# Reshaping a nanobody against a NIPSNAP family protein

The surface covered here is a patch of helices, loops and a little strand on a NIPSNAP family protein from a Eubacteriaceae bacterium. The binder is a nanobody, numbered sequentially along its chain.

Target: MVYEMRIYHIAAGKRKELENRFQNVTFSLLEKHGIEVCDYWLDEEGKTLCYICRFGDSAMRNGQWEAFKTDPEWKAAKAKSEEKGALVDKIESYVVMRPDYIRPLWKE

Starting nanobody: DVQLVESGGGLVQPGGSLRLSCAASESISGIKRLAWYRQGPGEQRELVAVIILTGTAFYADSVKGRFTISRDNAKNMVYLLMSNLRPEDTAVYYCNRRFDLPWGQGTQVTVSS

The two are predicted to dock like this:
């Protein structure tokens, strides 16, 4: 299993628009391309959005993200939601692994 | 909820082939993501293949070129055709939509000379 932590730095005043795009479009399109979202968080100030997704390996990750990024449905939704400016200033991405000595300790 | 039941496992020699089946309790025609996972002895469960609505498939490098995932929406079936099997393919194989959904019993594949 390969995990990816994605950190979105939300543009000023764009929190609701970004959350609406995730809720109404992005999660559905991630699923359309077989990308599994593990969990999703917003910081208390609403300036940063983070989620973790997982893949079988790096080859699956690369193929699935390429399919997502080139999807005309995604391109259209991004363009429409950003007509009045970008929703995100920066996206950080870290490909991460779960160390052998760590298991998830929380239940949802 | 859709229940998924795995079958078709068995004992096979290295280099052999096997087809696993996954029967769904409900229509899969609207299910966007279906996947095969496996868990070897003493190992964590790993994702080996994903198929999406369009029939496009994604594979882990460890199985790419040897395994083929397919779906038959008319029969509510998902398949994993495994070719050129190796001892390291020995595992319990599971079919699921998502990792965090309930798991079936799986089907045992043993590759041994």
């Amino acid at each position: 299993m390969v995990y990816e932590m994605r950190i979105y730095h939300i543009a000023a005043g764009k929190r609701k628009e970004l959350e609406n795009r995730f809720q109404n479009v992005t999660f559905s399109l991630l699923e359309k391309h077989g990308i599994e979202v593990c969990d999703y968080w917003l910081d208390e100030e609403g300036k940063t959005l983070c989620y973790i997704c997982r893949f079988g390996d790096s080859a699956m990750r690369n193929g699935q993200w390429e399919a997502f990024k080139t999807d005309p449905e995604w391109k259209a939704a991004k363009a429409k939601s950003e007509e009045k400016g970008a929703l995100v200033d920066k996206i950080e991405s870290y490909v991460v692994m779960r160390p052998d000595y760590i298991r998830p300790l929380w239940k949802e | 909820d859709v229940q998924l039941v795995e079958s078709g496992g068995g004992l096979v020699q290295p280099g052999g082939s096997l087809r696993l089946s996954c029967a769904a309790s409900e229509s899969i025609s609207g299910i966007k993501r279906l996947a095969w996972y496996r868990q070897g002895p003493g190992e964590q469960r790993e994702l080996v293949a994903v198929i999406i609505l369009t029939g496009t498939a994604f594979y882990a490098d460890s199985v790419k070129g040897r395994f083929t995932i397919s779906r038959d929406n008319a029969k509510n079936m998902v398949y994993l055709l495994m070719s050129n099997l190796r001892p390291e393919d020995t595992a319990v194989y599971y079919c699921n939509r998502r990792f965090d959904l309930p798991w079936g019993q799986g089907t045992q594949v043993t590759v041994s000379s």

Both the structures and the effects of each change come from computer prediction, not measurement. Each trial swaps two nanobody residues in the baseline, the best design so far, so neither swap is tested alone. A pair carries forward only if it improves on the baseline.

## 1. I52H and Y59V

Q: In CDR2, I52 rests against target K32 and H33, while Y59 grazes target D57 and M60. Is the I52H/Y59V variant predicted to bind more strongly or more weakly?

A: Much more weakly, and the starting design remains the baseline. No reliable bound arrangement emerges. A rigid, polar histidine ring may fit poorly where isoleucine sits.

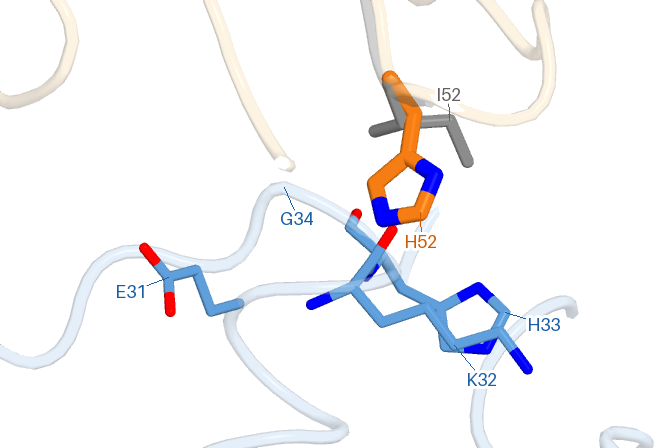
I52H overlaid on the baseline pose near target K32 and H33, with the old side chain gray, the new one orange and target residues blue. The close-ups each come from a single predicted structure, whose polar contacts are dashed; only those that persist from model to model count as bonds in the text.

## 2. R33L and F99L

Q: R33 in CDR1 forms a salt bridge with target E36 and hydrogen-bonds to the target G34 backbone. F99 in CDR3 contacts target M1 and R54, and its backbone hydrogen-bonds to E36. How do R33L and F99L change predicted binding?

A: They erode it severely, leaving the pose uncertain. Leucine can make neither of arginine's polar links, a plausible cause.

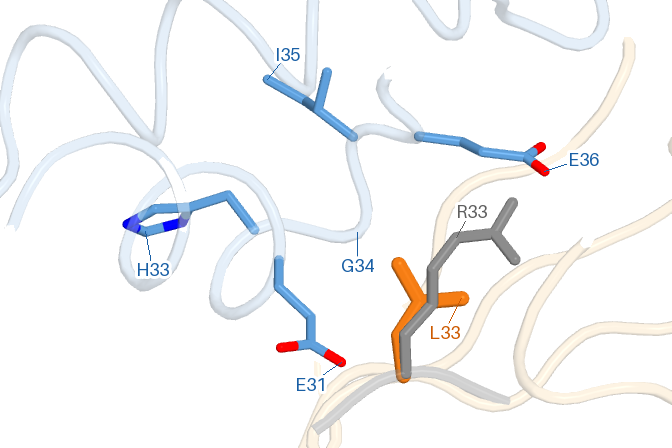
R33L overlaid on the baseline pose near target G34 and E36.

## 3. F58G and F99P

Q: F58 in CDR2 lies against target M60, G63 and Q64, and F99 meets target M1, E36 and R54. Do F58G and F99P compromise predicted binding?

A: Yes, badly, and the nanobody cannot be placed with confidence. Glycine gives up the ring covering the target helix, and proline has no backbone NH to donate a hydrogen bond. Either could matter.

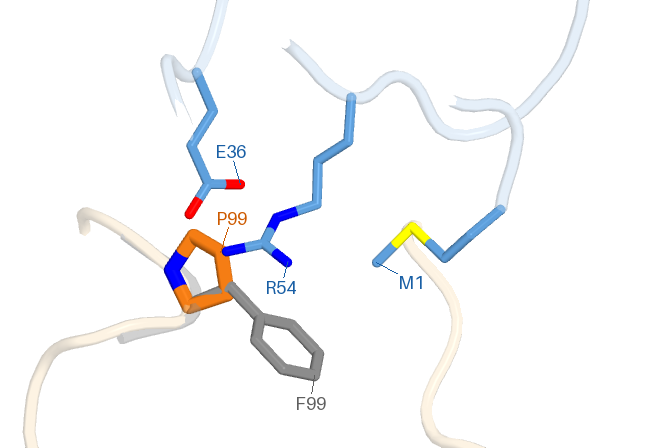
F99P overlaid on the baseline pose near target M1, E36 and R54.

## 4. I31V and I52T

Q: I31 in CDR1 makes no lasting target contact, while I52 touches target K32 and H33. Do I31V and I52T give a stronger or weaker predicted binder?

A: A stronger one, which becomes the baseline. V31 stays clear of the target and T52 keeps both contacts, though nanobody F58 loses target M60. Threonine retains isoleucine's branching in a smaller, more polar form that may suit these polar neighbors, but the contacts do not explain the gain.

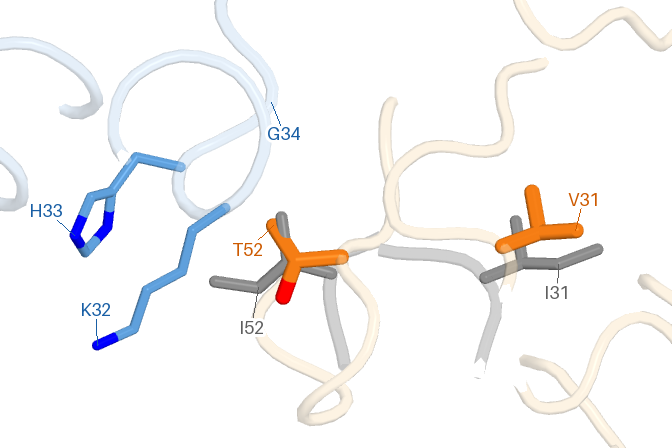
I52T and I31V, shown with target K32, H33 and G34.

## 5. K32N and F58L

Q: The nanobody's K32, in CDR1, hydrogen-bonds to target S28 and leans on target E31. F58 covers target G63 and Q64. What do K32N and F58L do to predicted binding?

A: They weaken it sharply, and no dependable pose is found. Asparagine lacks lysine's reach and charge, while leucine may cover the helix less well than a flat ring.

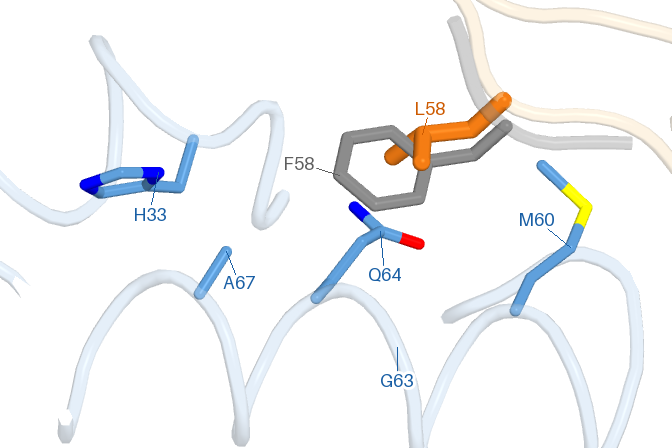
F58L beside target M60, G63 and Q64.

## 6. T54D and R98K

Q: T54 in CDR2 has no persistent target contact, and R98 in CDR3 touches target E36. Is binding expected to suffer with T54D and R98K?

A: No, it is predicted to strengthen, and this pair joins the baseline. D54 makes no lasting contact, K98 still touches target E36, and nanobody T52 loses target K32. Lysine keeps a positive charge beside the glutamate, but no new contact accounts for the improvement.

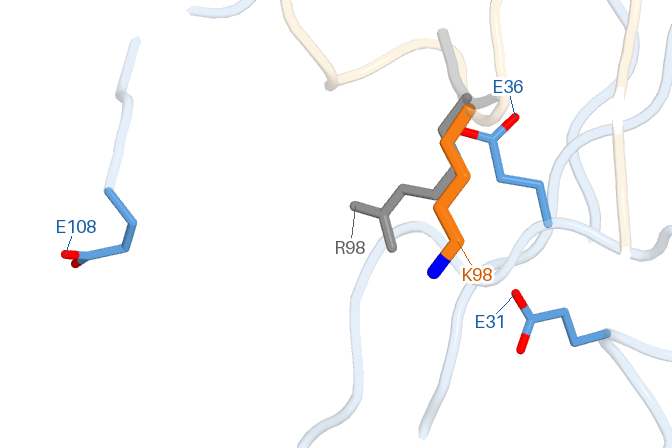
R98K with target E31, E36 and E108.

## 7. K32R and F99G

Q: Nanobody K32 meets target S28 and E31, and F99 sits against target M1 and R54. With K32R and F99G, is predicted binding stronger or weaker?

A: Far weaker, with no trustworthy placement. Arginine preserves the charge but has a broader tip. Glycine removes the side chain at 99 and may loosen the backbone that bonds to target E36.

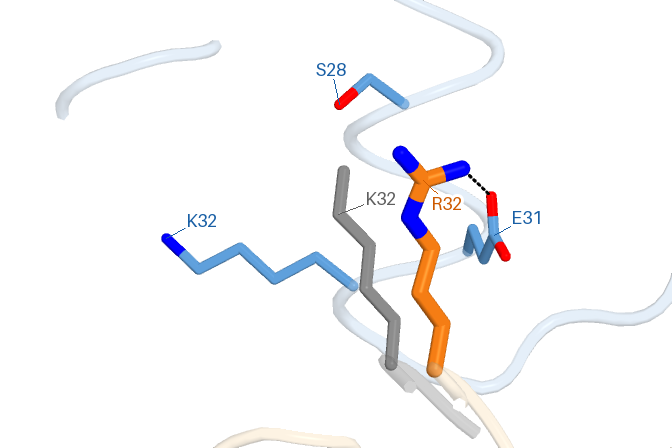
K32R near target S28, E31 and K32.

## 8. F58I and Y59W

Q: F58 contacts target G63 and Q64, while Y59 only brushes target D57 and M60. How does predicted binding respond to F58I and Y59W?

A: It falls steeply, and the binding geometry is unresolved. As with leucine, a hydrophobic side chain without a ring may be insufficient at 58, although the bulkier W59 could also interfere.

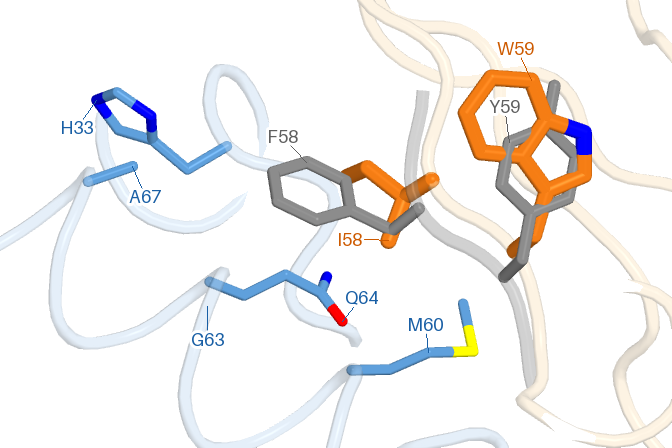
F58I and Y59W, shown with target M60, G63 and Q64.

## 9. F58Y and F99T

Q: F58 rests on target G63 and Q64. F99 touches target M1 and R54 and bonds to target E36 through its backbone. Do F58Y and F99T harm predicted binding?

A: No, they strengthen it, making this the new baseline. Y58 keeps both contacts and regains target M60. T99 keeps phenylalanine's contacts, reaches target E108 and adds a second hydrogen bond to E36. Nanobody D100 loses a salt bridge it makes with target R54 in the previous baseline. The retained ring at 58 and new hydroxyl at 99 may both contribute.

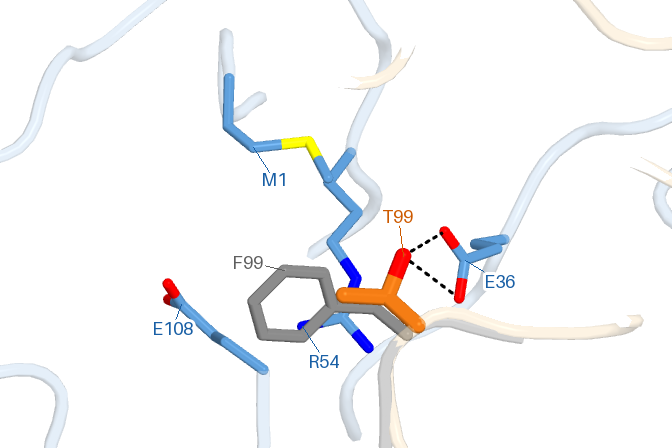
F99T among target M1, E36, R54 and E108.

## 10. Y58V and T99V

Q: Y58 spans target M60, G63 and Q64, and T99 hydrogen-bonds twice to target E36. Is the Y58V/T99V variant a stronger or weaker binder in the prediction?

A: A much weaker one, without a convincing pose. Valine matches threonine's shape but lacks its hydroxyl. Since F99 also lacks one and is tolerated, losing the ring at 58 may matter more.

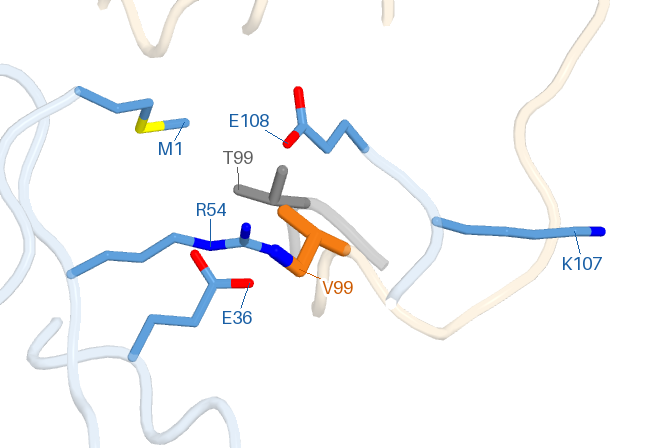
T99V near target M1, E36 and R54.

## 11. R33N and D100Y

Q: R33 engages target G34 and E36. D100 in CDR3 touches target K107 and lies near the like-charged target E36. What is the predicted effect of R33N and D100Y?

A: Binding erodes heavily. N33 hydrogen-bonds to the target E31 backbone instead, and Y100 contacts target E108. Nanobody T99 loses target M1 and its backbone bond to E36. The weakened hold on E36 probably outweighs any relief of charge repulsion.

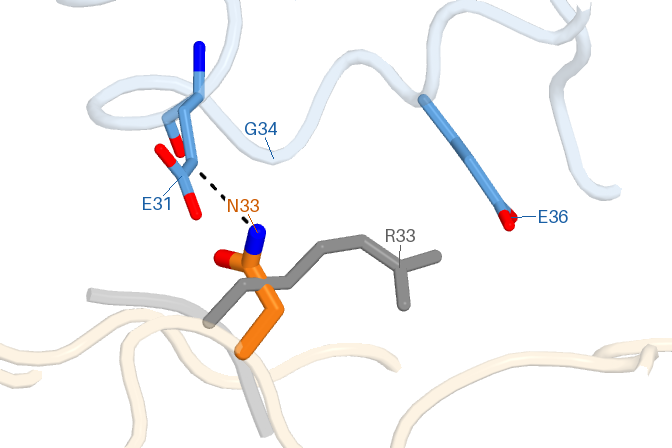
R33N with target E31, G34 and E36.

## 12. Y59R and D100Y

Q: Y59 skims target D57 and M60, while D100 sits by target E36 and K107. Do Y59R and D100Y compromise predicted binding?

A: Yes, greatly. R59 only grazes target M60, and Y100 hardly reaches target E36 and K107. Nanobody K98 gains a salt bridge with target E31, while T99 gains contact with E36 and a hydrogen bond to target R54 but again loses M1. Tyrosine at 100 may shift CDR3 unfavorably, despite the added bonds.

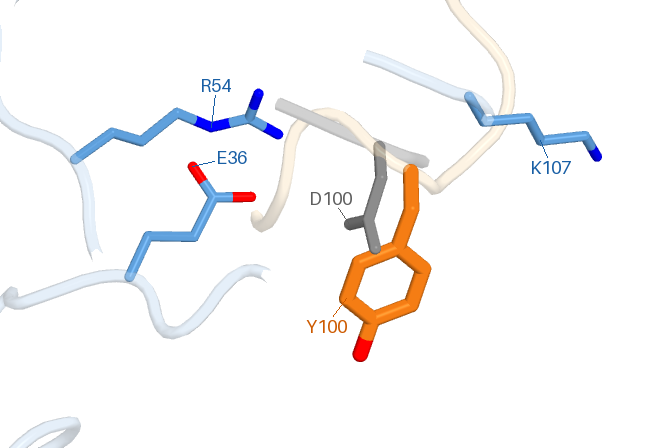
D100Y near target E36, R54 and K107.

## 13. R33L and Y59F

Q: R33 bonds to target G34 and E36, whereas Y59 has only glancing contact with target D57 and M60. Do R33L and Y59F make the predicted binder stronger or weaker?

A: Far weaker, with an uncertain pose. Y59F removes just a hydroxyl from a marginal contact, so the lost arginine is the likelier cause.

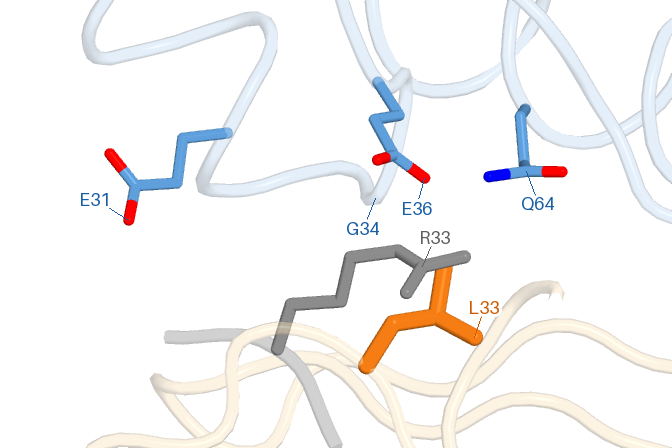
R33L beside target E31, G34 and E36.

## 14. V50A and D100Y

Q: V50 in CDR2 presses against target M60, and D100 touches target K107. How do V50A and D100Y alter predicted binding?

A: They reduce it drastically, and no clear pose forms. Alanine may leave a gap beside the methionine, but D100Y also accompanies large losses with two other partners.

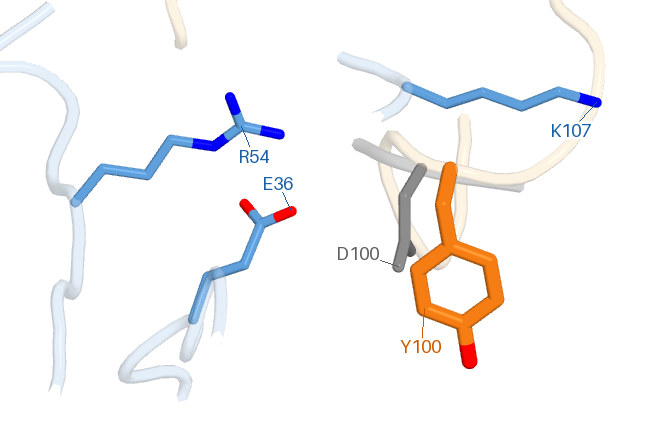
D100Y shown with target E36, R54 and K107.

## 15. R33Q and Y58Q

Q: R33 pairs with target E36, and Y58 covers target M60, G63 and Q64. Is predicted binding compromised by R33Q and Y58Q?

A: Yes, severely, and the placement is unreliable. Glutamine can form hydrogen bonds, but it supplies neither the charge at 33 nor the aromatic face at 58, and both are probably missed.

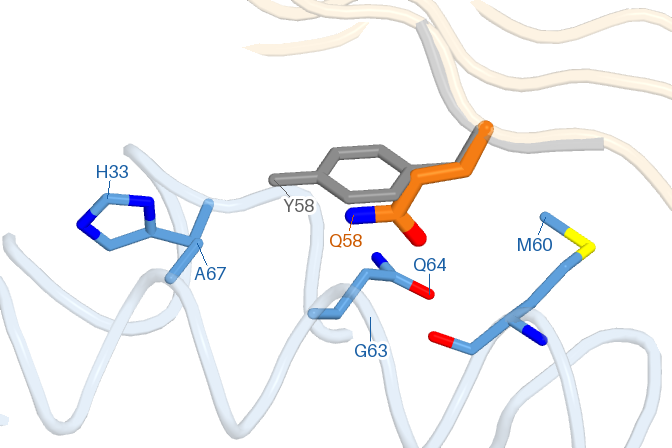
Y58Q overlaid on the baseline pose near target M60, G63 and Q64.

## 16. Y58R and T99D

Q: Y58 lies along the helix bearing target G63, and T99 bonds to target E36. With Y58R and T99D, should we expect stronger or weaker binding?

A: The prediction is much weaker, with no settled pose. Aspartate may repel target E36, and flexible, charged arginine seems a poor substitute for the ring.

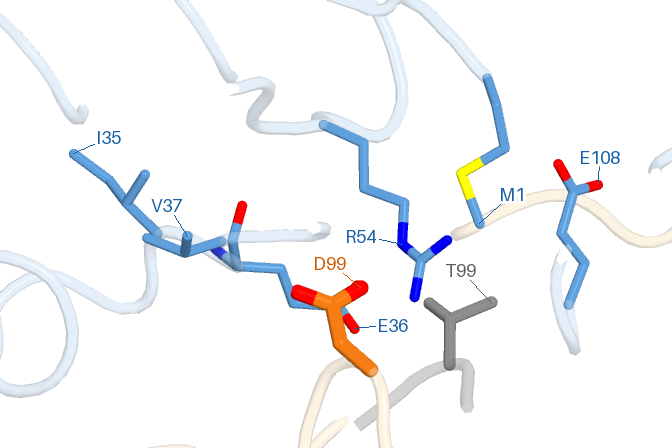
T99D overlaid on the baseline pose near target M1, E36 and R54.

## 17. Y58W and T99K

Q: Y58 contacts target M60, G63 and Q64, while T99 touches target M1, R54 and E108 and bonds to E36. What happens to predicted binding with Y58W and T99K?

A: It drops sharply, and the complex cannot be modelled confidently. Tryptophan may be too large despite being aromatic, and lysine could bring a positive charge too close to target R54.

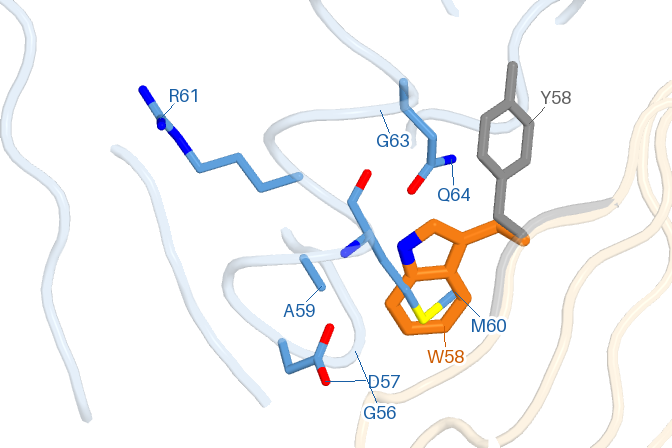
Y58W overlaid on the baseline pose near target M60, G63 and Q64.

## What this target wants from a binder

The best design comes from trial 9 and carries I31V, I52T, T54D, F58Y, R98K and F99T. It is predicted to bind far better than the start, with moderate confidence in the modelled interface.

Final nanobody: DVQLVESGGGLVQPGGSLRLSCAASESISGVKRLAWYRQGPGEQRELVAVITLDGTAYYADSVKGRFTISRDNAKNMVYLLMSNLRPEDTAVYYCNRKTDLPWGQGTQVTVSS

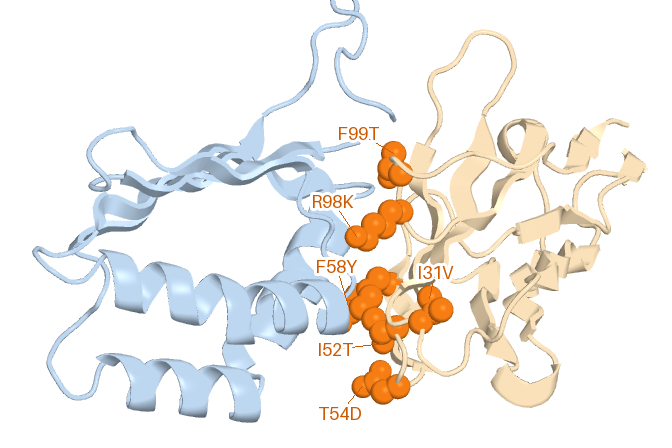
The whole final complex, with the target pale blue, the nanobody pale orange and side chains that differ from the start as orange spheres.

Because every swap has a partner, single-position preferences are inferences. Around target E36, the predictions favor arginine at nanobody position 33 for its salt bridge and threonine at 99 for its hydrogen bonds, with lysine at 98 alongside. Lysine at nanobody 32 reaches target S28.

Over target M60, G63 and Q64, they favor a single aromatic ring at 58, with tyrosine in the best design. Nanobody V50 and L47 add hydrophobic contact with target M60, and a compact threonine at 52 meets target H33. The untested framework also takes part: Y37 and L47 touch target M1, while R45 and W103 hydrogen-bond to the target E108 backbone.

The predictions argue against a neutral residue at 33, a nonaromatic or oversized one at 58, a charge at 99 and tyrosine at 100. Every pair altering nanobody K32, V50 or Y59 also fares much worse, so those are best kept until tested singly.